Designing a nanobody against a Photorhabdus RES domain-containing protein

The target is a RES domain-containing protein from Photorhabdus: MVKKKDHELQGTLEFPERLSISNYCIWKAGKPIYRLHHEALSAVQFNPGYGSGRFNPIKATGTLYGAGDFGTAAMETLFHDVGSPSEGLPFDYEGLNQKVYSVIEPVTDLVLVELSARTLRRWGFTKSQVIDSTADKYPFTQRLAAKIHNQHFEAQGLQWSSKQDDGIAVMLFEDRVNKNSLSVIIESKSVSESESAMEDIETIIDDLAMVPINIGGGDPDD

The starting binder is a nanobody, numbered sequentially rather than by an antibody scheme: EVQLVESGGGLVQPGGSLRLSCAASGFTFSSAAMAWYRQAPGKGRELVAGILKDGLADYADSVKGRFTISRDNAKNTLYLQMNSLRPEDTAVYYCAAIQLLEVRKKIIDHWGQGTLVTVSS

Here is the predicted structure of the unmutated complex.
Amino acid sequence: MVKKKDHELQGTLEFPERLSISNYCIWKAGKPIYRLHHEALSAVQFNPGYGSGRFNPIKATGTLYGAGDFGTAAMETLFHDVGSPSEGLPFDYEGLNQKVYSVIEPVTDLVLVELSARTLRRWGFTKSQVIDSTADKYPFTQRLAAKIHNQHFEAQGLQWSSKQDDGIAVMLFEDRVNKNSLSVIIESKSVSESESAMEDIETIIDDLAMVPINIGGGDPDD
Amino acid sequence: EVQLVESGGGLVQPGGSLRLSCAASGFTFSSAAMAWYRQAPGKGRELVAGILKDGLADYADSVKGRFTISRDNAKNTLYLQMNSLRPEDTAVYYCAAIQLLEVRKKIIDHWGQGTLVTVSS
């Protein structure tokens, strides 16, 4: 064979040279950011490059994920891998062990790139390619985030409508946000020991028609 | 009403230094993100360096370690210290101000007229 066909190489999504932005959204000072995370991490811990998510790692910067409300944060973390249809699928309460939630607030406004359908279409993409795609597309979405970061120094992060819920998800770039500008309102409160967090989670379990289970529940005095 | 006036450009030999200044008026300087862009002949404008209102700065890879952006909010002035200049740094350098207007979350970019930097032996 003399050479590979160009369409095989073009099967990889390509970006325009410039990701132009005409509008940003503002995450107002004092607007809470909800995070569910491992108890070993702090409320304001940026991920320096571990693991692989929709928009991380980015070589140039650390990243911090959050949501506009607890339910969205829970859907993006605890329920992220729940299949569709969800009815009858198990929810293991042991998955809440070592899980905490935190609430942080910026003390100054954050300038975010909103990954709306219009903005993505401006660049030649759809929400299904970027926001609603599965993990096999993360190399592409990570490159998109890196390109936004590289081309738009004024962008302090990304904002989008959660794939898992209708709520707002956000990711902050470590090199664009002073850590002193993130005020901690709730620091690492145990999910399983919080009545309000458990009520919210149980509401989500009921809404998804899942079956709660507890693999470690052999205690006769429950 | 917004004015951005660049100065400090000129002819310099490779390895030399220049300091660009941008005098700003007609907006609240301390609340704006500020940047230097450049445009070489036959190329589009590219970001050289940007600085947020709180002083966090970012640089193009091609200038990291050689250029320093700074701002003086008391004097409404943006600076670019350019060291170890190379022929590929030859361009018109533009000062830019990035204001966010809350109405429909609109960003308004303001641009200066540019100052020419020529790096040639």
């Amino acid at each position: 064979m003399v050479k590979k066909k160009d369409h095989e190489l073009q099967g990889t999504l390509e970006f325009p040279e410039r990701l132009s932005i005409s509008n940003y959204c503002i995450w107002k000072a004092g607007k809470p950011i909800y995070r569910l995370h491992h108890e070993a991490l702090s409320a304001v811990q940026f991920n320096p490059g571990y693991g692989s998510g929709r928009f991380n790692p980015i070589k140039a910067t650390g990243t911090l994920y959050g949501a506009g409300d607890f339910g969205t944060a829970a859907m993006e973390t605890l329920f992220h891998d729940v299949g569709s249809p969800s009815e009858g699928l198990p929810f293991d309460y042991e998955g809440l062990n070592q899980k905490v939630y935190s609430v942080i607030e910026p003390v100054t406004d954050l300038v975010l790139v909103e990954l709306s359908a219009r903005t993505l279409r401006r660049w030649g993409f759809t929400k299904s390619q970027v926001i609603d795609s599965t993990a096999d597309k993360y190399p592409f979405t990570q490159r998109l985030a890196a390109k936004i970061h590289n081309q738009h120094f004024e962008a302090q992060g990304l904002q989008w409508s959660s794939k898992q819920d209708d709520g707002i998800a956000v990711m902050l770039f470590e090199d664009r946000v002073n850590k002193n500008s993130l005020s901690v309102i709730i620091e690492s409160k145990s999910v399983s020991e919080s009545e309000s967090a458990m009520e919210d989670i149980e509401t989500i379990i009921d809404d998804l028609a899942m079956v709660p289970i507890n693999i470690g529940g052999g205690d006769p005095d429950d | 009403e917004v004015q951005l006036v660049e100065s400090g450009g000129g002819l310099v030999q490779p390895g030399g230094s220049l300091r660009l200044s941008c005098a700003a008026s007609g907006f609240t300087f301390s609340s704006a993100a500020m940047a230097w862009y450049r445009q070489a002949p036959g190329k589009g404008r590219e970001l050289v360096a940007g600085i947020l209102k709180d002083g966090l700065a970012d640089y193009a890879d091609s200038v990291k370690g050689r250029f320093t952006i700074s701002r003086d909010n008391a004097k409404n002035t943006l600076y670019l210290q350019m060291n170890s200049l190379r022929p590929e740094d030859t361009a018109v350098y533009y000062c830019a101000a990035i204001q966010l207007l809350e109405v429909r979350k609109k960003i308004i970019d303001h641009w200066g007229q540019g100052t020419l930097v020529t790096v040639s032996s």

Every structure and every effect on binding here is a computational prediction, not a measurement.

Could you check whether R104D, in the binder's CDR3, gives the target a stronger partner than the template, meaning the best design so far (at present the starting nanobody)?

Result: No, a much weaker one is predicted. Binder R104 only grazes target N23, yet with aspartate there the model cannot place the nanobody reliably. Reversing the charge may matter, but so light a contact does not explain so large a loss. The change is dropped.

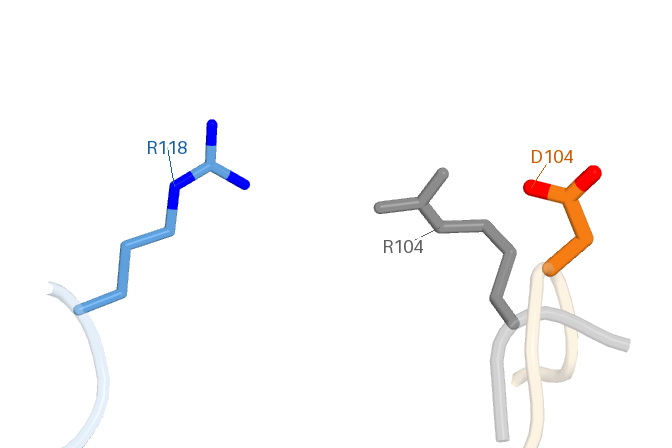
R104D laid onto the template's pose near target R118, with the old side chain gray, the new one orange and target residues blue. Each close-up shows one of several predicted models, with close polar atoms joined by dashes; the text goes by what most predictions agree on, which may be fewer bonds.

True or false: relative to the template, K105M in CDR3 would favor binding.

Result: False; it is predicted to disfavor binding strongly. Binder K105 rests against target Y24, and their backbones share a hydrogen bond. With methionine, no dependable binding arrangement emerges. Since methionine could make the same backbone bond, the lysine side chain, perhaps its charged tip, seems to matter. K105 stays.

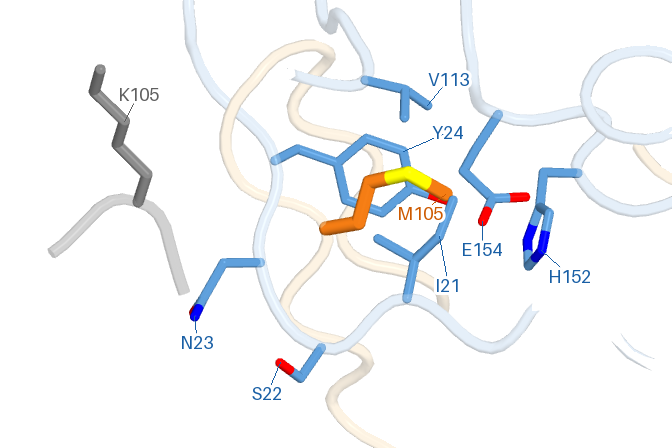
K105M laid onto the template's pose, with target I21, S22, N23, Y24, V113, H152 and E154.

So if I introduce K105W instead, does binding go down?

Result: Yes, predicted binding drops sharply. Tryptophan might in principle stack on target Y24, where the lysine lies, but the nanobody's placement again becomes uncertain. Both a flexible and an aromatic hydrophobic replacement fare badly, which suggests that greasiness is no substitute for lysine here. The template is unchanged.

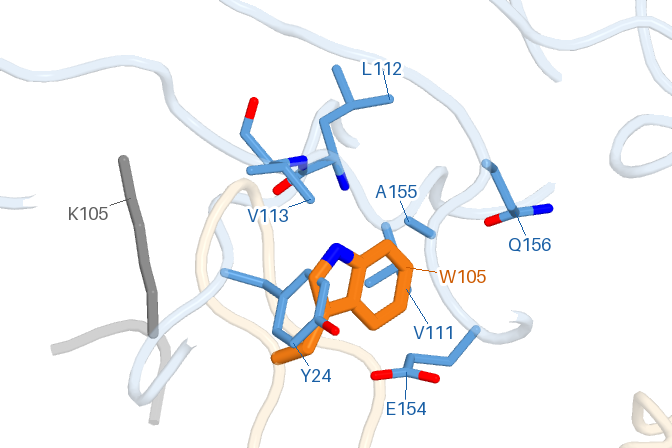
K105W laid onto the template's pose, with target Y24, V111, L112, V113, E154, A155 and Q156.

How would you categorise A57P+I107R, in CDR2 and CDR3 respectively: affinity-enhancing, affinity-reducing or affinity-neutral?

Result: Affinity-enhancing, by prediction. Binder I107 simply leans on target Y24. Arginine keeps that contact and adds packing and a backbone hydrogen bond with target S22, hydrogen bonds to target Y24 and H152, and a salt bridge to target E154. Its reach and positive tip appear well matched to this polar patch. Elsewhere, binder D58 now meets target F153, and binder L100 meets target Y24.

Position 57 makes no lasting contact as alanine or proline, so arginine is the likelier contributor, though this design does not separate the two. Both changes enter the template.

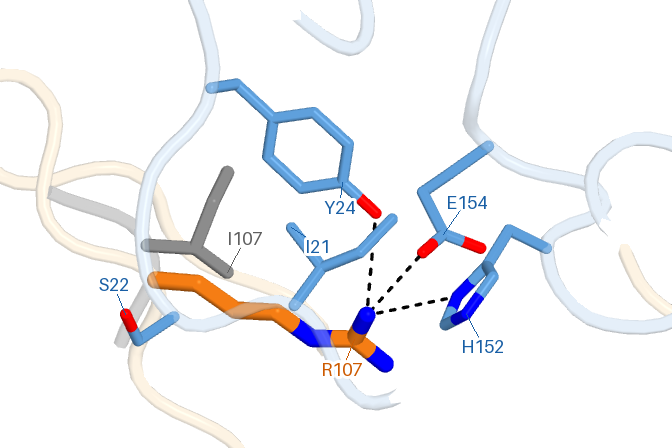
I107R with target I21, S22, Y24, H152 and E154.

Would L56N+I108T, in CDR2 and CDR3, be a gain or a loss for binding?

Result: A large predicted loss. Binder L56 lies across target R176, V177 and N178. Asparagine trades that packing for hydrogen bonds to the backbone of target D175 and R176, and binder L52 loses touch with target R176. Position 108 has no steady contact either way. The new bonds may be poor compensation for leucine's nonpolar surface, although I108T could share the blame. Neither is kept.

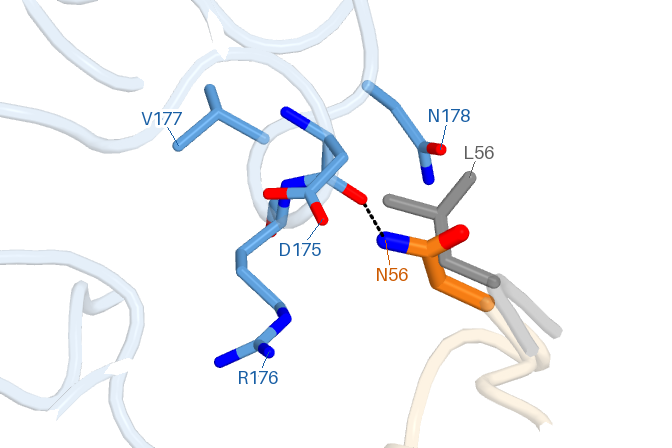
L56N with target D175, R176, V177 and N178.

Is M34V+R107M, in CDR1 and CDR3, likely to strengthen binding?

Result: No, it is expected to weaken it. Methionine at 107 sits against target Y24 and V111 but makes none of arginine's hydrogen bonds or its salt bridge, and binder L100 loses its own hold on those two residues. Binder position 34 only brushes target F153 before and after. The missing polar network is a plausible cause, but the changes are not isolated. The template stands.

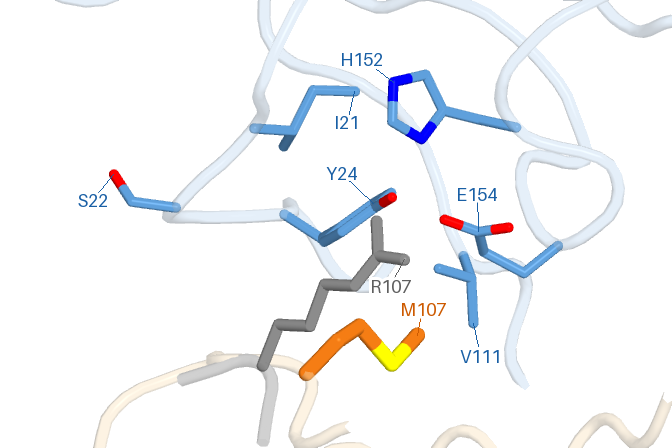
R107M with target I21, S22, Y24, V111, H152 and E154.

Could you check whether L100I, in CDR3, gives the target a stronger partner than the template?

Result: Yes, a stronger partner is predicted. Leucine and isoleucine both nestle against target Y24 and V111, so the contacts do not explain the gain. Isoleucine branches closer to the backbone and may fit this hydrophobic spot better or steady the loop. L100I joins the template.

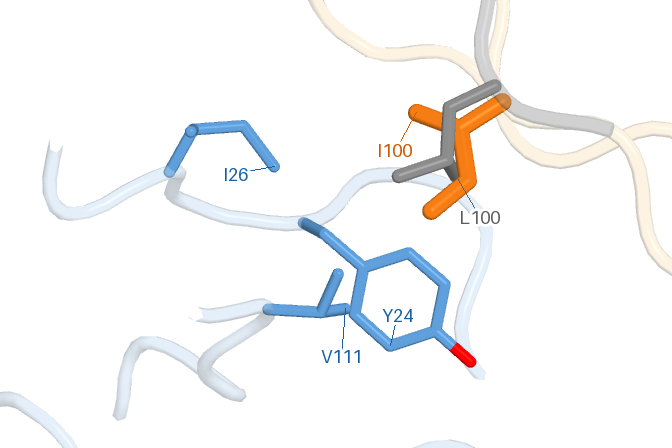
L100I with target Y24, I26 and V111.

True or false: relative to the template, D54A in CDR2 would favor binding.

Result: False; the prediction is that it disfavors binding. Binder D54 forms a hydrogen bond with target N178, while alanine's methyl group cannot, and it finds no other steady contact. Losing that bond, or aspartate's influence on the loop's shape, may account for the decline. D54 stays.

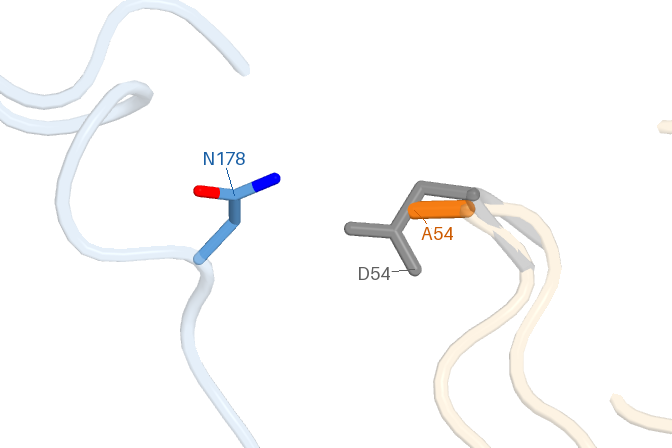
D54A with target N178.

So if I introduce I51L+D54G, both in CDR2, does binding go down?

Result: Yes, modelled binding drops steeply. Glycine also gives up the hydrogen bond to target N178, and this time binder L56 loses contact with N178 too. Binder position 51 hardly reaches target F153 with either side chain. Glycine may loosen the loop, or I51L may shift its base; the pair cannot tell us which. Both are discarded.

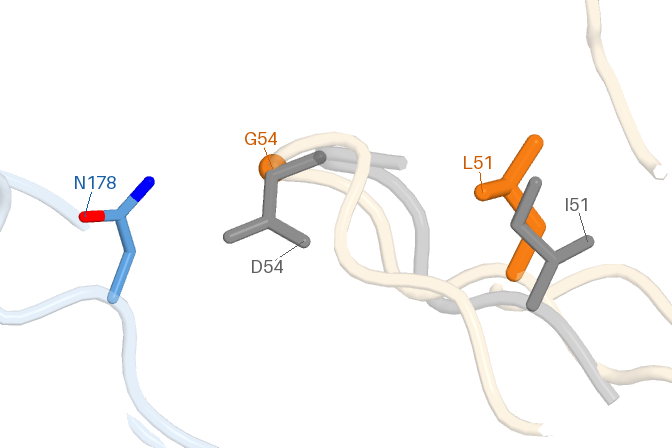
I51L+D54G with target N178.

Is G50M, in CDR2, affinity-enhancing, affinity-reducing or affinity-neutral?

Result: Affinity-reducing, as computed. Binder G50 scarcely meets target F153, and methionine does press against the ring. However, binder L52 loses its contact with target E154, and binder D58 its contact with F153. The added bulk seems to displace neighbors that already fit, so glycine is retained.

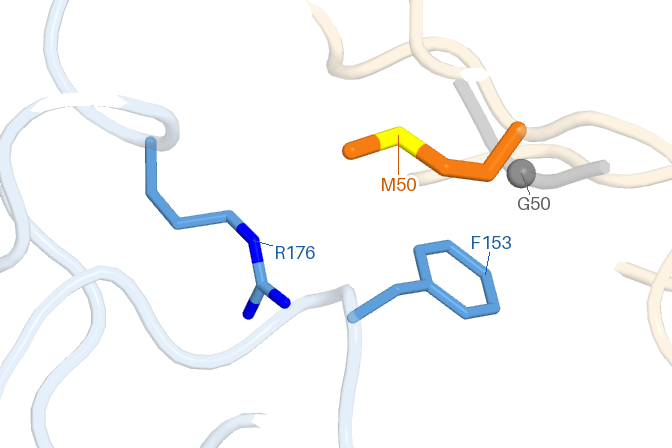
G50M with target F153 and R176.

Would R107Y, in CDR3, be a gain or a loss for binding?

Result: A heavy loss in the prediction. Tyrosine keeps the backbone bond to target S22 and lies against target I21, S22 and Y24. It forfeits the hydrogen bonds to target Y24 and H152 and the salt bridge to target E154, while binder R104 loses a backbone hydrogen bond to target N23. Binder E102 gains a salt bridge to target K28 but also nears the like-charged target D109.

This single change suggests that arginine's polar network is worth more than aromatic packing, even with the positive target R18 close to it. R107 stays.

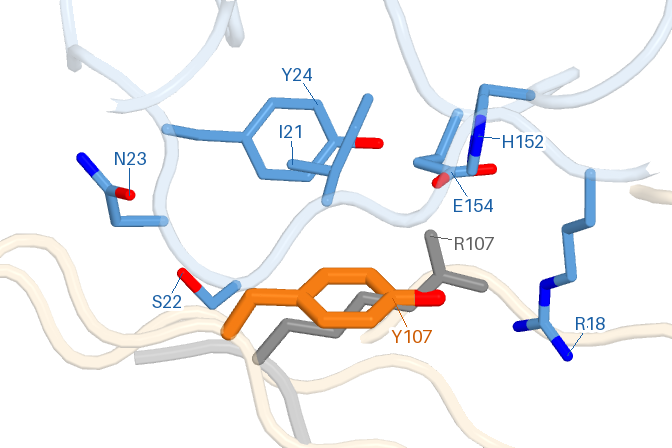
R107Y with target R18, I21, S22, N23, Y24, H152 and E154.

Is L56G+K105Q, in CDR2 and CDR3, likely to strengthen binding?

Result: No, it is predicted to weaken it greatly. Glutamine at 105 preserves the backbone bond with target Y24 and the contact with target I26, adding packing on target C25 and a hydrogen bond to the I26 backbone. Glycine at 56 abandons target R176, V177 and N178. Binder L52 also parts from target Q156, and binder D54 from N178. The lost contacts point toward L56G, but K105Q is not tested alone. Neither is adopted.

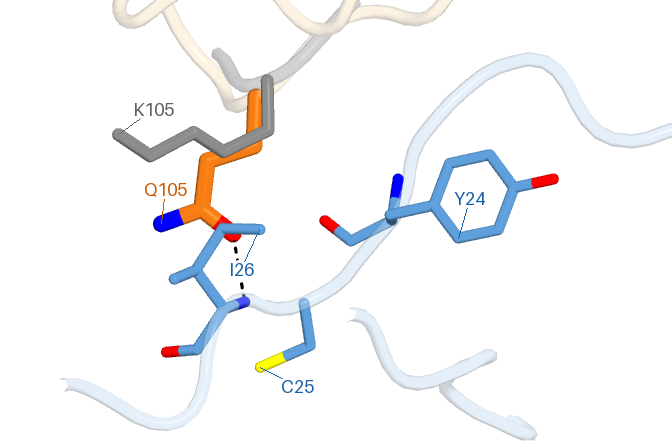
K105Q with target Y24, C25 and I26.

Could you check whether R104N, in CDR3, gives the target a stronger partner than the template?

Result: No, a roughly equivalent one is predicted. Arginine and asparagine both make a backbone hydrogen bond with target N23. A positive charge therefore looks unnecessary here. The earlier aspartate result may reflect a dislike of negative charge, although it arose on a different template. R104 is left in place.

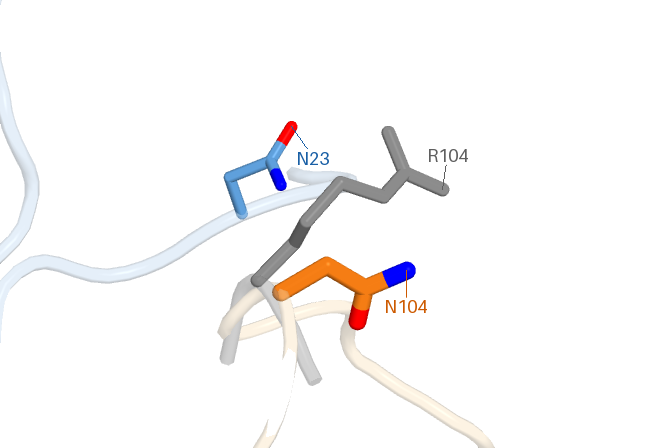
R104N with target N23.

True or false: relative to the template, L56G+R107I, in CDR2 and CDR3, would favor binding.

Result: False; it is computed to disfavor binding severely. The design removes both the leucine that covers target R176, V177 and N178 and the arginine that bonds to target Y24, H152 and E154. No trustworthy complex is obtained, so the new contacts cannot be read. Weakening two parts of the interface at once is a reasonable explanation, and the template stands.

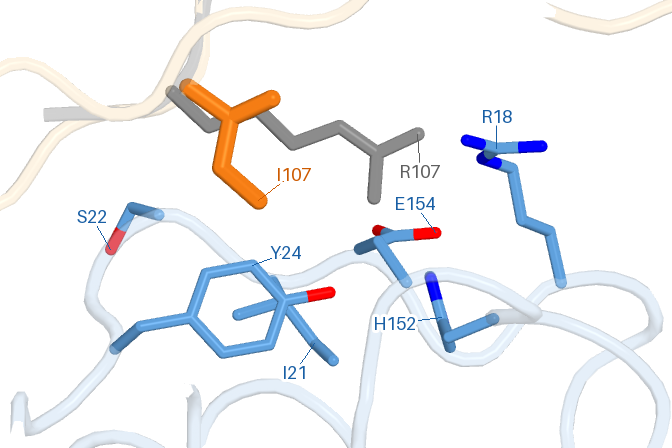
R107I with target R18, I21, S22, Y24, H152 and E154.

So if I introduce R107V alone, does binding go down?

Result: Yes, it drops in the prediction. Valine retains the backbone bond with target S22 and still touches target Y24, but its short nonpolar side chain cannot bond to target Y24, H152 or E154. Binder R104 again loses its link to target N23. This supports the inference that arginine's tip supplies the advantage at 107, and arginine is kept.

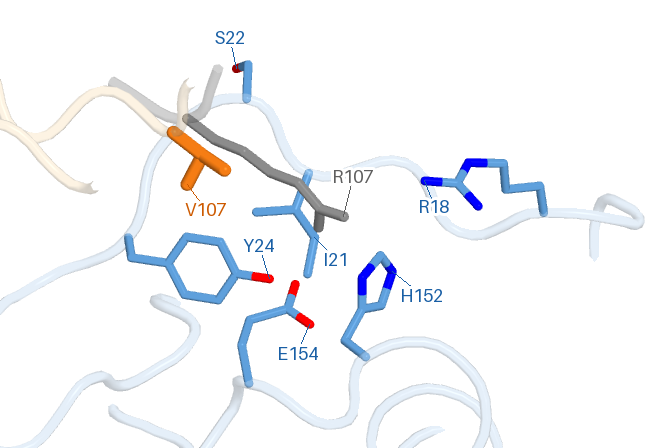
R107V with target R18, I21, S22, Y24, H152 and E154.

How would you categorise L56K, in CDR2: affinity-enhancing, affinity-reducing or affinity-neutral?

Result: Strongly affinity-reducing, as modelled. Lysine lies along target D175 and R176, leaving target V177 and N178, and binder L52 comes away from target Q156 and R176. A positive charge beside R176 may be unwelcome. Since the asparagine and glycine designs also fare badly, the simpler reading is that this site favors leucine's hydrophobic shape. L56 stays.

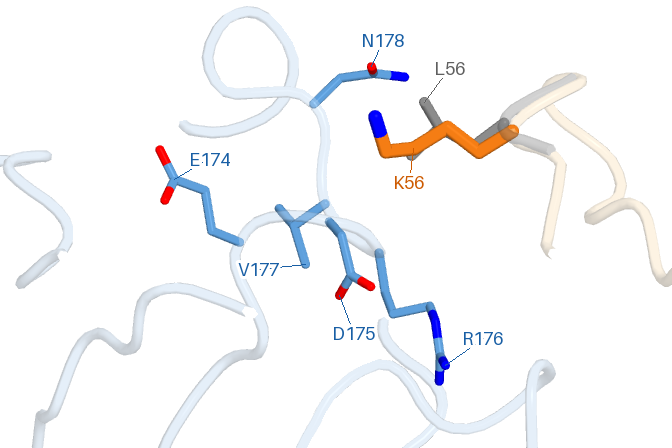
L56K with target E174, D175, R176, V177 and N178.

Would D58I, in CDR2, be a gain or a loss for binding?

Result: A predicted gain. Binder D58 touches target F153 and forms a salt bridge with target R176, but it also sits near the negative target D175. Isoleucine simply packs against R176. Relief from that repulsion, and from the cost of stripping water off a charged group, may outweigh the lost salt bridge. The hydrogen bond from binder D54 to target N178 disappears too, so that bond alone may not explain the preference for aspartate at 54. D58I enters the template.

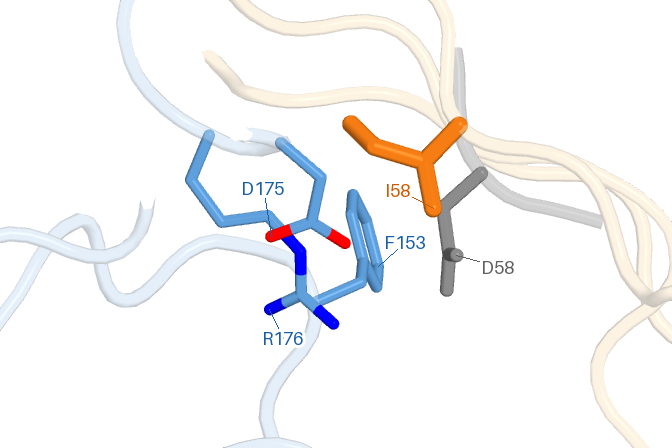
D58I with target F153, D175 and R176.

The best design overall is A57P+D58I+L100I+I107R, which has a confidently modelled interface and is predicted to bind far better than the start: EVQLVESGGGLVQPGGSLRLSCAASGFTFSSAAMAWYRQAPGKGRELVAGILKDGLPIYADSVKGRFTISRDNAKNTLYLQMNSLRPEDTAVYYCAAIQILEVRKKRIDHWGQGTLVTVSS

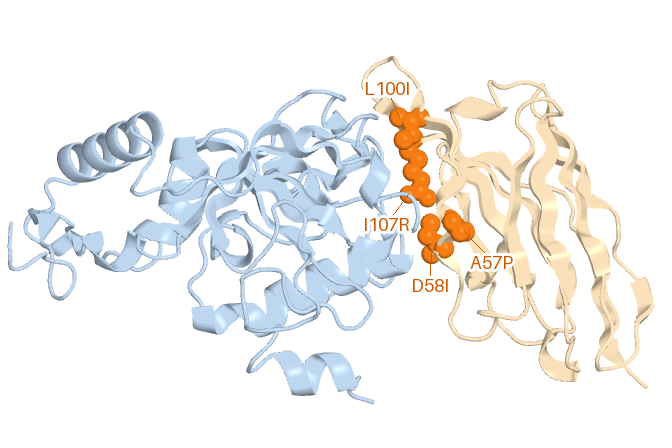
The final complex, with the target pale blue, the binder pale orange and the side chains changed by A57P+D58I+L100I+I107R as orange spheres.

The predictions favor a binder that surrounds target F153 with nonpolar side chains, here binder A33, A35, L47, L52 and I98, with glycine preferred to methionine at 50. Against target R176 and V177, they favor leucine at binder position 56, with isoleucine at 58 also covering R176. Aspartate does better than alanine at 54, while binder P57 is carried along with no separate evidence of benefit.

In CDR3, they favor isoleucine at 100 against target Y24 and V111, lysine at 105 along target Y24 and I26, and arginine at 107 bonding to target S22, Y24, H152 and E154. Binder position 104 accepts arginine or asparagine. The predictions argue against aspartate at 104, methionine or tryptophan at 105, nonpolar or aromatic replacements at 107, and polar, charged or absent side chains at 56.